# Designing a minibinder against ribonuclease VapC

A proline, set between a leucine and a phenylalanine, marked the site on ribonuclease VapC from an Actinomycetota bacterium where an 82-residue helical minibinder was modelled. The structures and binding effects described here all came from prediction, and none was measured.

Target sequence: MCRDEGAHGGPGRQGVSVGYVESSALVKLAINEPEAPSLRQAIRSHDQLATSELAFLEVGRAARRDDGDDGLARTRAVMLPFVPVTIDRRILEAAVGIDPTTLRSLDAIHVATALGLQMPDLVFYSYDQRTISAAEANGLTVASPGA

Starting binder sequence: MELSEARRKILQLLRHAKNGYPFGDFVYYLVEEALSAEDGEPDDDVFREFREAVKRFVNGETSEEDFFRELQELYRRLIRSL

A model of the two together, with the target as the first chain:
Amino acid sequence: MCRDEGAHGGPGRQGVSVGYVESSALVKLAINEPEAPSLRQAIRSHDQLATSELAFLEVGRAARRDDGDDGLARTRAVMLPFVPVTIDRRILEAAVGIDPTTLRSLDAIHVATALGLQMPDLVFYSYDQRTISAAEANGLTVASPGA
Amino acid sequence: MELSEARRKILQLLRHAKNGYPFGDFVYYLVEEALSAEDGEPDDDVFREFREAVKRFVNGETSEEDFFRELQELYRRLIRSL
């Protein structure tokens, strides 16, 4: 027997839905690659968007290479709704421990940063297969809309 | 109240508020960016709404709770405009 009163009188706790978007995915938005429309649709459903503070460097350089100052301006605009999580000692130590050890350091930082948010409903967005595999192996829910 | 003094008080308020909300981190960041614009500097349309919310709060037109709720709503609209 289903009762619907539970939804109305649920606890005062609200789950916070976080979308963590690492650089391979943010680049799709900044240079409007074919996956961008699907990615935008998916991330709009989240309560908060986050990434690493490193992402501005990675995405900004790629977008500037693609379209100069206009590309950099798009990077700034695209990243406005994203919380740029600071890389501190705790994240660096966690990134050292991310398996496999062949994962590139920058990718390990993204995985460790997302794990460190400790948000059970977090979705990790990536299009890089090595990063996807590492994120899944560490228990993150991963999405690659339009891939 | 001087804008620089208002900036300090608002950033302190936002630091306190964000302890319970991930939105606090982003709202804090956007308000800090919006307040960094000085008189006569070009504003991005994105920051104008945040700046107007700050002005209403500084002028006593909104409570702390209403101010925070307004900033959260502006943030949700920013996400949806992607």
């Amino acid at each position: 027997m289903c009762r619907d009163e539970g939804a109305h009188g649920g606890p005062g706790r609200q789950g916070v839905s976080v979308g963590y978007v690492e650089s391979s995915a943010l680049v799709k938005l900044a240079i409007n690659e074919p996956e961008a429309p699907s990615l935008r649709q998916a991330i709009r459903s989240h309560d908060q968007l986050a990434t690493s503070e490193l992402a501005f460097l990675e995405v900004g350089r790629a977008a500037r290479r693609d379209d100069g100052d206009d590309g950099l301006a798009r990077t700034r605009a695209v990243m406005l709704p994203f919380v740029p999580v600071t890389i501190d000692r705790r994240i660096l130590e966690a990134a050292v421990g991310i398996d496999p050890t062949t994962l590139r350091s920058l990718d390990a930082i993204h995985v460790a940063t997302a794990l460190g948010l400790q948000m059970p409903d977090l979705v990790f967005y990536s299009y890089d297969q090595r990063t996807i595999s590492a994120a899944e192996a560490n228990g993150l829910t991963v999405a690659s809309p339009g891939a | 109240m001087e804008l620089s003094e208002a900036r300090r008080k608002i950033l302190q308020l936002l630091r306190h508020a964000k302890n319970g909300y991930p939105f606090g981190d982003f709202v804090y960041y956007l308000v800090e960016e919006a307040l960094s614009a000085e008189d006569g500097e070009p504003d991005d349309d994105v920051f104008r709404e945040f700046r107007e919310a700050v002005k209403r709060f500084v002028n006593g037109e909104t409570s702390e709770e209403d101010f925070f709720r307004e900033l959260q709503e502006l943030y949700r609209r920013l996400i949806r405009s992607l």

That proline, target P81, lay against Y75, L78 and L82 at the binder's C-terminal end. Binder helix 2 reached target Q48 and V83, while helix 3 met target L80. A script chose the changes, all in the binder, and each step was compared with the working design, the best one up to that point.

## Step 1: L30V/L78M/I79M

Binder L30 grazed target L80, while in helix 4, L78 rested against target L80 and P81, and I79 against R44 and L49. The combination was expected to hurt and was dropped. The variant could not be placed reliably on the target. Methionine preserves hydrophobic character, so a loss of shape fit may have mattered.

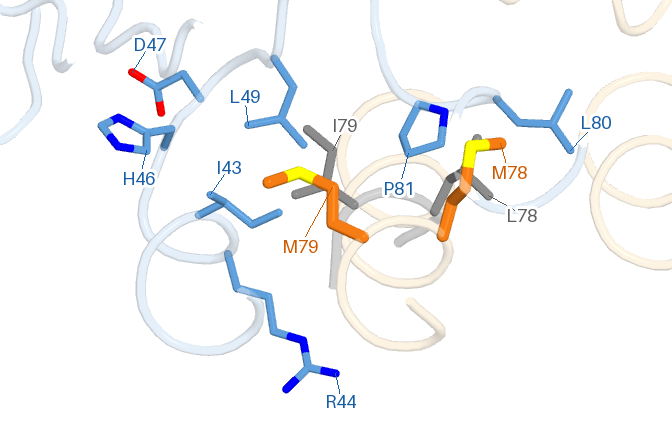
I79M and L78M near target R44, L49, L80 and P81, with old side chains in gray, new ones in orange and target residues in blue. Here and below, any dashes link polar atoms that lie close in one sampled model; some don't hold up in repeat predictions, and the text doesn't count them.

## Step 2: V46F/F47I/I79D/L82Q

Binder V46 and F47, in helix 3, both touched target L80. I79 met target R44 and L49, and the terminal L82 lay against I43 and P81, its backbone hydrogen-bonded to R40 and R44. These changes were expected to hurt, and no convincing complex emerged. Putting polar side chains at two hydrophobic contacts was one plausible cause.

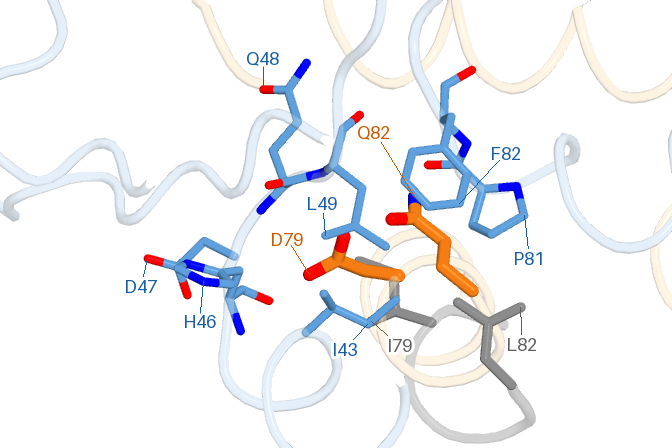
L82Q and I79D, overlaid on the earlier pose, near target I43, L49 and P81.

## Step 3: Y21R

Binder Y21, in helix 2, had no consistent contact with the target. Arginine here was expected to hurt, so tyrosine stayed. The binding mode became uncertain, which the contacts did not explain.

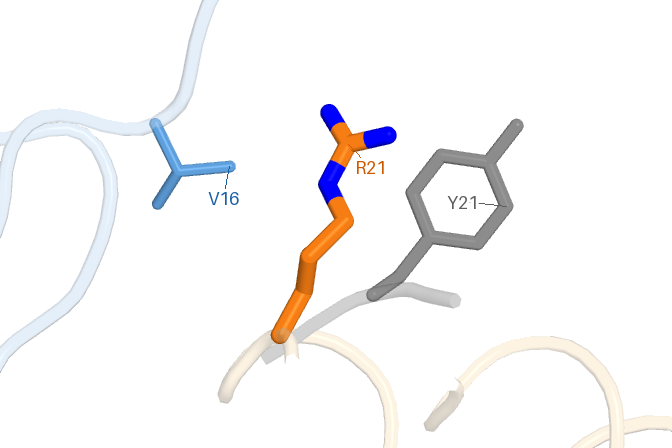
Y21R near target V16.

## Step 4: F23M/I79V/R80A

Binder F23 leaned on target Q48, I79 touched R44 and L49, and R80 shared a backbone hydrogen bond with R44. The trio was expected to hurt and was set aside. Its position on the target was unresolved. Valine and alanine may have left too little side chain around target R44, although F23M could also have contributed.

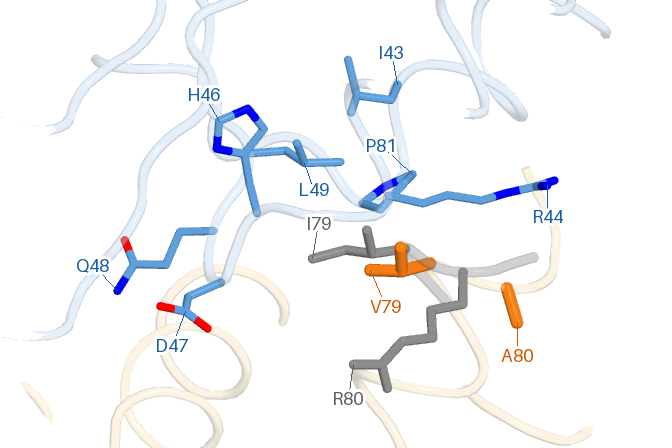
I79V and R80A near target R44, Q48 and L49.

## Step 5: L78P/I79T

Binder L78 and I79 together covered target L80, P81, R44 and L49. Replacing both was expected to hurt, and the model gave no dependable placement. Proline lacks the amide hydrogen that a helix needs and threonine is smaller and more polar than isoleucine, so the end of helix 4 may have lost both shape and grip.

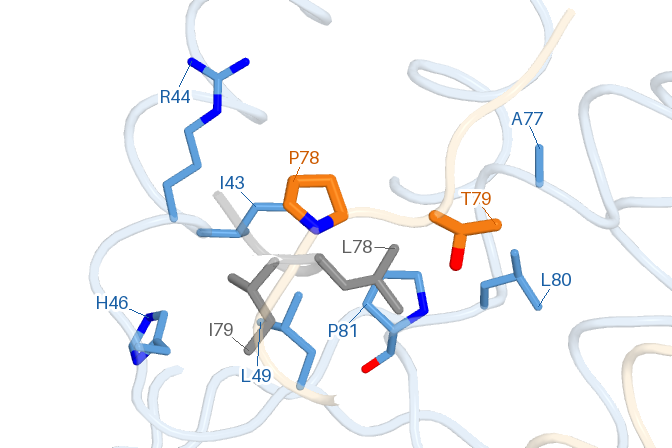
I79T and L78P, overlaid on the earlier pose, near target R44, L49, L80 and P81.

## Step 6: P22L/L82Q

Binder P22, early in helix 2, touched target V16 and M119. L82 met I43 and P81 with its side chain, and R40 and R44 with its backbone. This pair was expected to hurt and was discarded. No clear arrangement was found. Glutamine could keep the backbone bonds but would probably suit target I43 poorly, though its effect was not isolated.

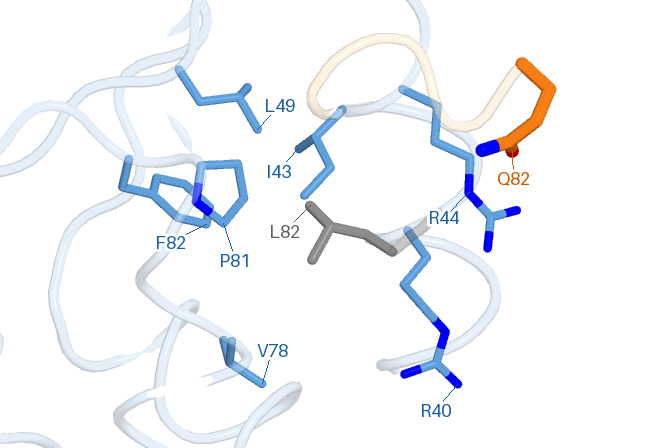
L82Q, overlaid on the earlier pose, near target R40, I43, R44 and P81.

## Step 7: Y75E/R80S

Binder Y75, in helix 4, lay against target Q48 and P81 and hydrogen-bonded to the backbone of L49 and P81. Binder R80 had its backbone bond with target R44. The changes were expected to hurt, leaving the working design as it was. The complex was poorly defined, perhaps because glutamate offers neither an aromatic face nor a hydroxyl donor.

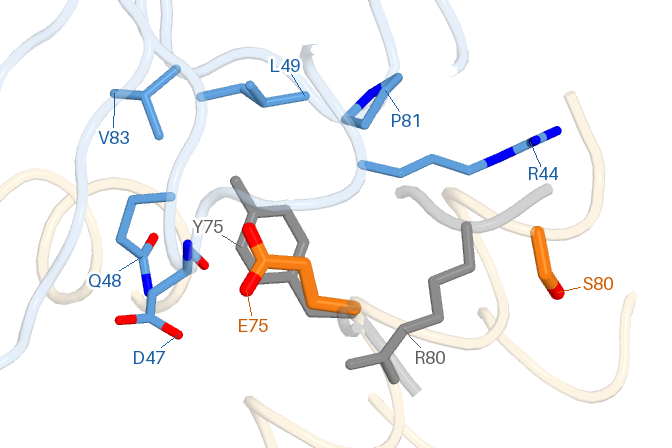
Y75E and R80S near target R44, Q48, L49 and P81.

## Step 8: P22R/F23E/F26V/R80E

Along binder helix 2, P22 touched target V16 and M119, F23 touched Q48, and F26 touched V83. Binder R80 bonded to target R44. Together the changes were expected to hurt, and they were not kept. The binder found no settled position. New charges and the loss of two rings plausibly spoiled a largely nonpolar face.

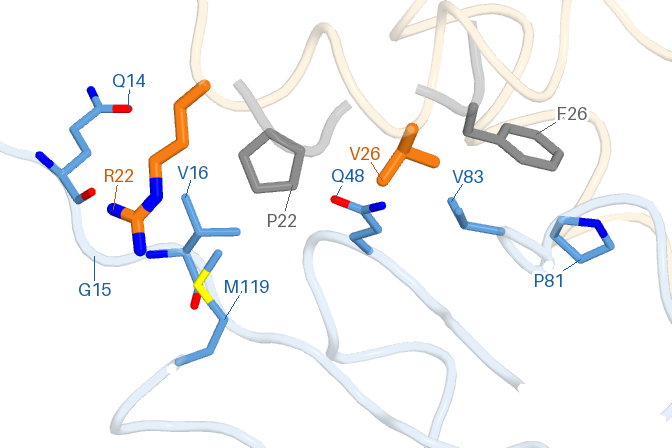
F26V and P22R, overlaid on the earlier pose, near target V16, Q48, V83 and M119.

## Step 9: N19L/Y21R/Y28K

Binder N19, in a loop, and Y21 and Y28, in helix 2, all lacked steady target contacts. This set was expected to help and became the working design.

The pose shifted, and binder R21 came to lie against target L117, while L19 and K28 made no lasting contact. Binder P22 traded target V16 for V18, Y29 reached L80, and L82 lost its backbone bond to R40. Since Y21R alone had been unfavorable, the gain apparently required at least one of its companions.

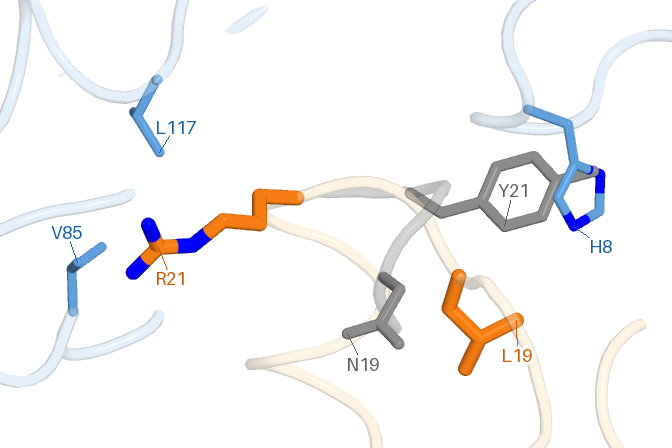
Y21R and N19L near target H8, V85 and L117, with the old binder overlaid on the new pose.

## Step 10: L78R/I79V/R80G

Binder L78 still touched target L80 and P81, I79 now met R44, Q48 and L49, and R80 bonded to the R44 backbone. The changes were expected to hurt and were abandoned. No trustworthy complex resulted. A charge against nonpolar residues, a shorter side chain and a helix-weakening glycine could each have been responsible.

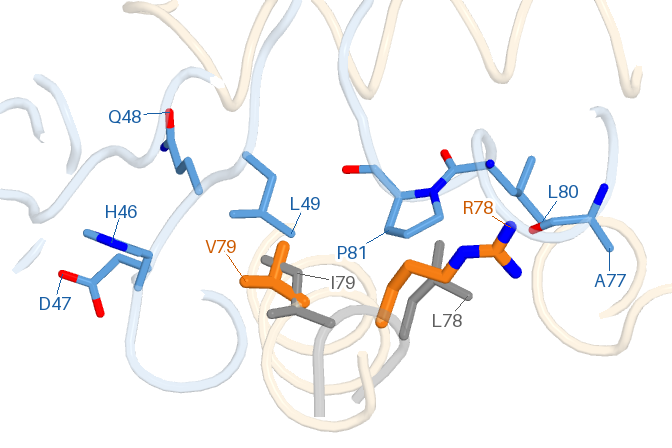
I79V and L78R, overlaid on the earlier pose, near target Q48, L49, L80 and P81.

## Step 11: F23E/Y75H

Binder F23 had a backbone hydrogen bond with target Q48, and Y75 retained its contacts with Q48, L49 and P81. Changing both was expected to hurt, so both stayed. The placement was again doubtful. Histidine, like glutamate earlier, may have been unable to reproduce tyrosine's reach to the target backbone, but neither was tested alone.

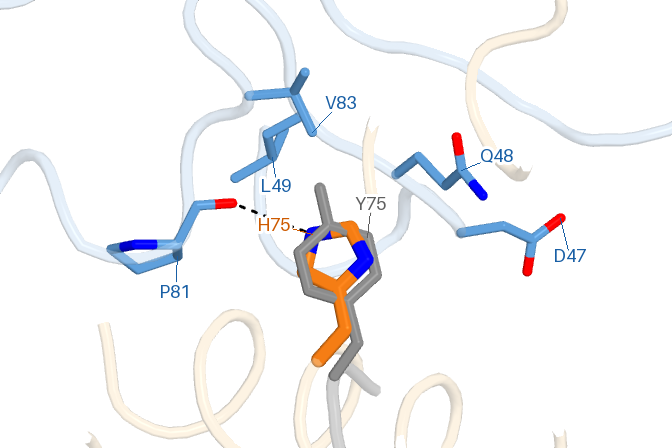
Y75H near target Q48, L49, P81 and V83.

## Step 12: P22R/F23E

Binder P22 sat against target V18 and Q48, and F23 bonded to Q48 through the backbone. This charged pair was expected to hurt and was rejected. The model could not settle on a binding mode, possibly because burying charges beside target V18 was costly.

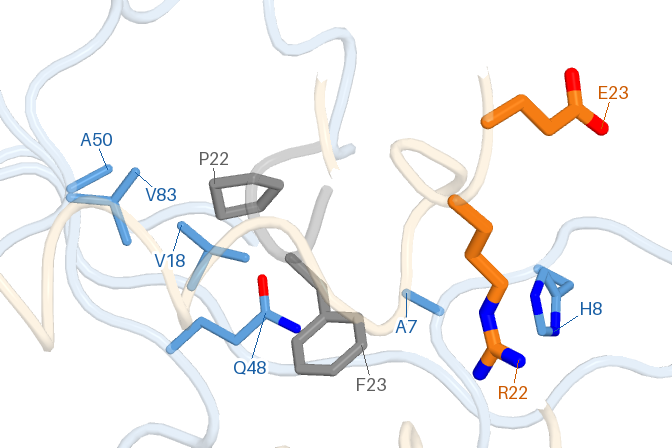
P22R and F23E, overlaid on the earlier pose, near target V18, Q48, A50 and V83.

## Step 13: P22M/F26L/E38P/S81L

Binder P22 touched target V18 and Q48, and F26 touched V83. E38, in a loop, and S81, in helix 4, had no regular target partner. The four were expected to help and were carried forward.

Binder M22 kept V18 and Q48 and extended to target L117 and M119, while L26 met both Q48 and V83. Binder P38 and L81 stayed out of contact. Elsewhere, binder Y29 gained target V83, E33 gained L80, F23 lost its bond to Q48, and the L82 backbone switched from R44 to R40. Flexible methionine probably filled the nonpolar patch better than proline, though no change was isolated.

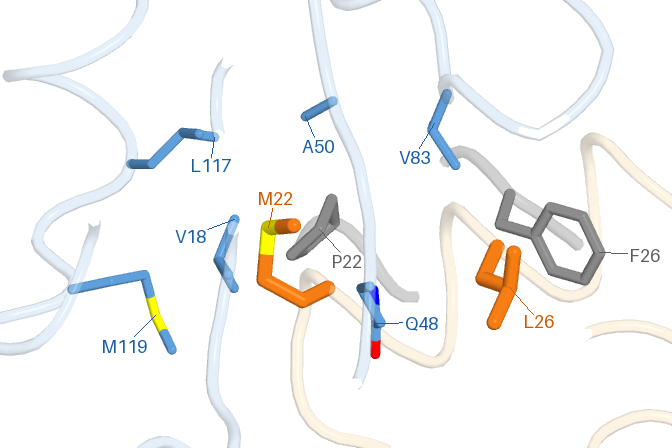
P22M and F26L near target V18, Q48, V83, L117 and M119.

## Step 14: D25E/D66E

Binder D25, in helix 2, only brushed target V83, and D66, in helix 4, had no steady contact. Lengthening both was expected to help greatly, and the pair entered the working design.

In a shifted pose, binder E25 lay along target V85 and T86 and hydrogen-bonded to both the backbone and side chain of T86. Binder R21 gained a bond to the T86 backbone and a salt bridge with D88, and M22 reached A50. Binder E33, R76 and L82 lost their links to target L80, D47 and R40, respectively. Glutamate's extra methylene likely brought T86 within reach. Binder E66 touched nothing consistently, but an indirect contribution remained possible.

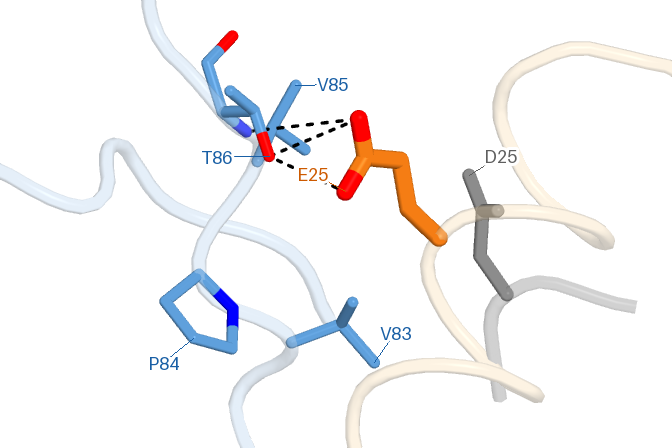
D25E near target V83, V85 and T86.

## Step 15: R21T/M22L/R76I

Binder R21 held target T86 and D88, and M22 spanned V18, Q48, A50, V83, L117 and M119. R76, in helix 4, no longer had a steady partner. These changes were expected to hurt badly and were not adopted.

Binder T21 merely skimmed target E5, L22 kept only V18, Q48 and V83, and I76 made no stable contact. Threonine could not form the salt bridge, and branched leucine seemed to lack methionine's reach, so both losses probably counted.

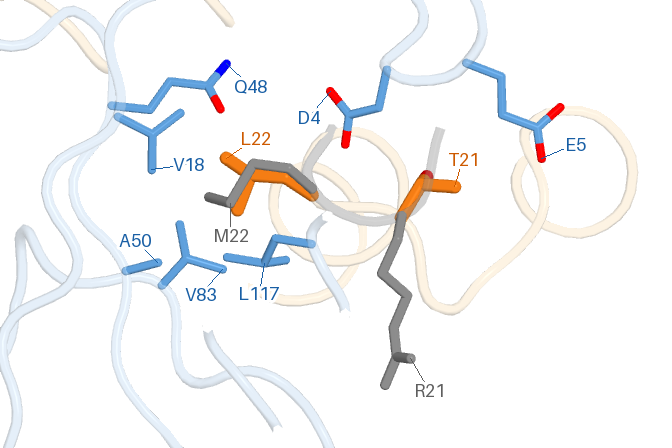
M22L and R21T near target E5, V18, Q48, V83 and L117.

## Step 16: F50A

Binder F50, in helix 3, had no persistent target contact. Trimming it to alanine was expected to help, and the change was kept. The alanine made no contact either, and binder Y29 stopped packing against target L80. The contacts did not account for the gain, which may have arisen within the binder.

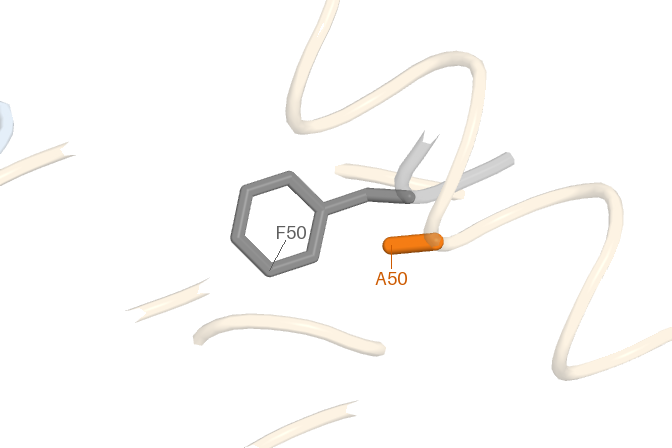
F50A, with no target residue close enough to be drawn.

## The resulting design

The best design carried N19L/Y21R/P22M/D25E/F26L/Y28K/E38P/F50A/D66E/S81L. It was predicted to bind far better than the starting design, with a confidently modelled interface.

Final binder sequence: MELSEARRKILQLLRHAKLGRMFGELVKYLVEEALSAPDGEPDDDVFREAREAVKRFVNGETSEEEFFRELQELYRRLIRLL

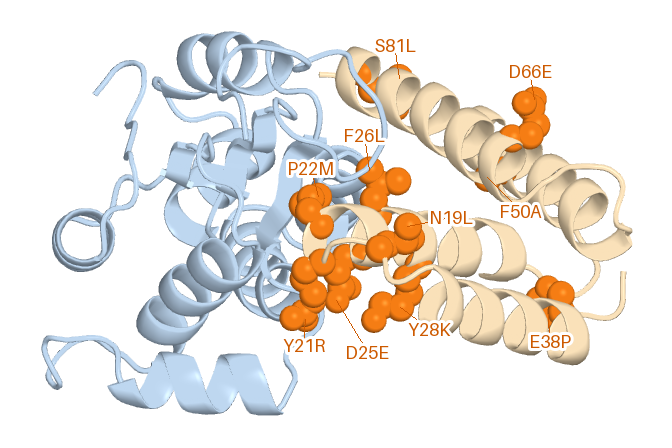
The whole final complex, with the target in pale blue, the binder in pale orange and side chains that differ from the start as orange spheres.

## What the predictions favored

Around target P81, the predictions favored keeping binder Y75, with its ring and its hydrogen bonds to the target backbone, alongside hydrophobic L78, I79 and L82. These covered target I43, R44, L49 and P81, with the L82 backbone bonded to R40 and R44. Binder F47 and Y29 extended this surface to target L80, V83 and P84.

On binder helix 2, they favored a long, flexible hydrophobic residue at position 22, where methionine spanned the patch from target V18 to M119, and leucine at 26 against Q48 and V83. The polar edge at target T86 and D88 suited long charged side chains: binder E25 and K28 bonded to T86, and R21 to both.

Variants to avoid were those that put charges at binder positions 22 and 23, shortened R21 and M22, or replaced Y75, L78, I79 or L82. That evidence came from combined changes, so it applied more firmly to these patches than to any one residue.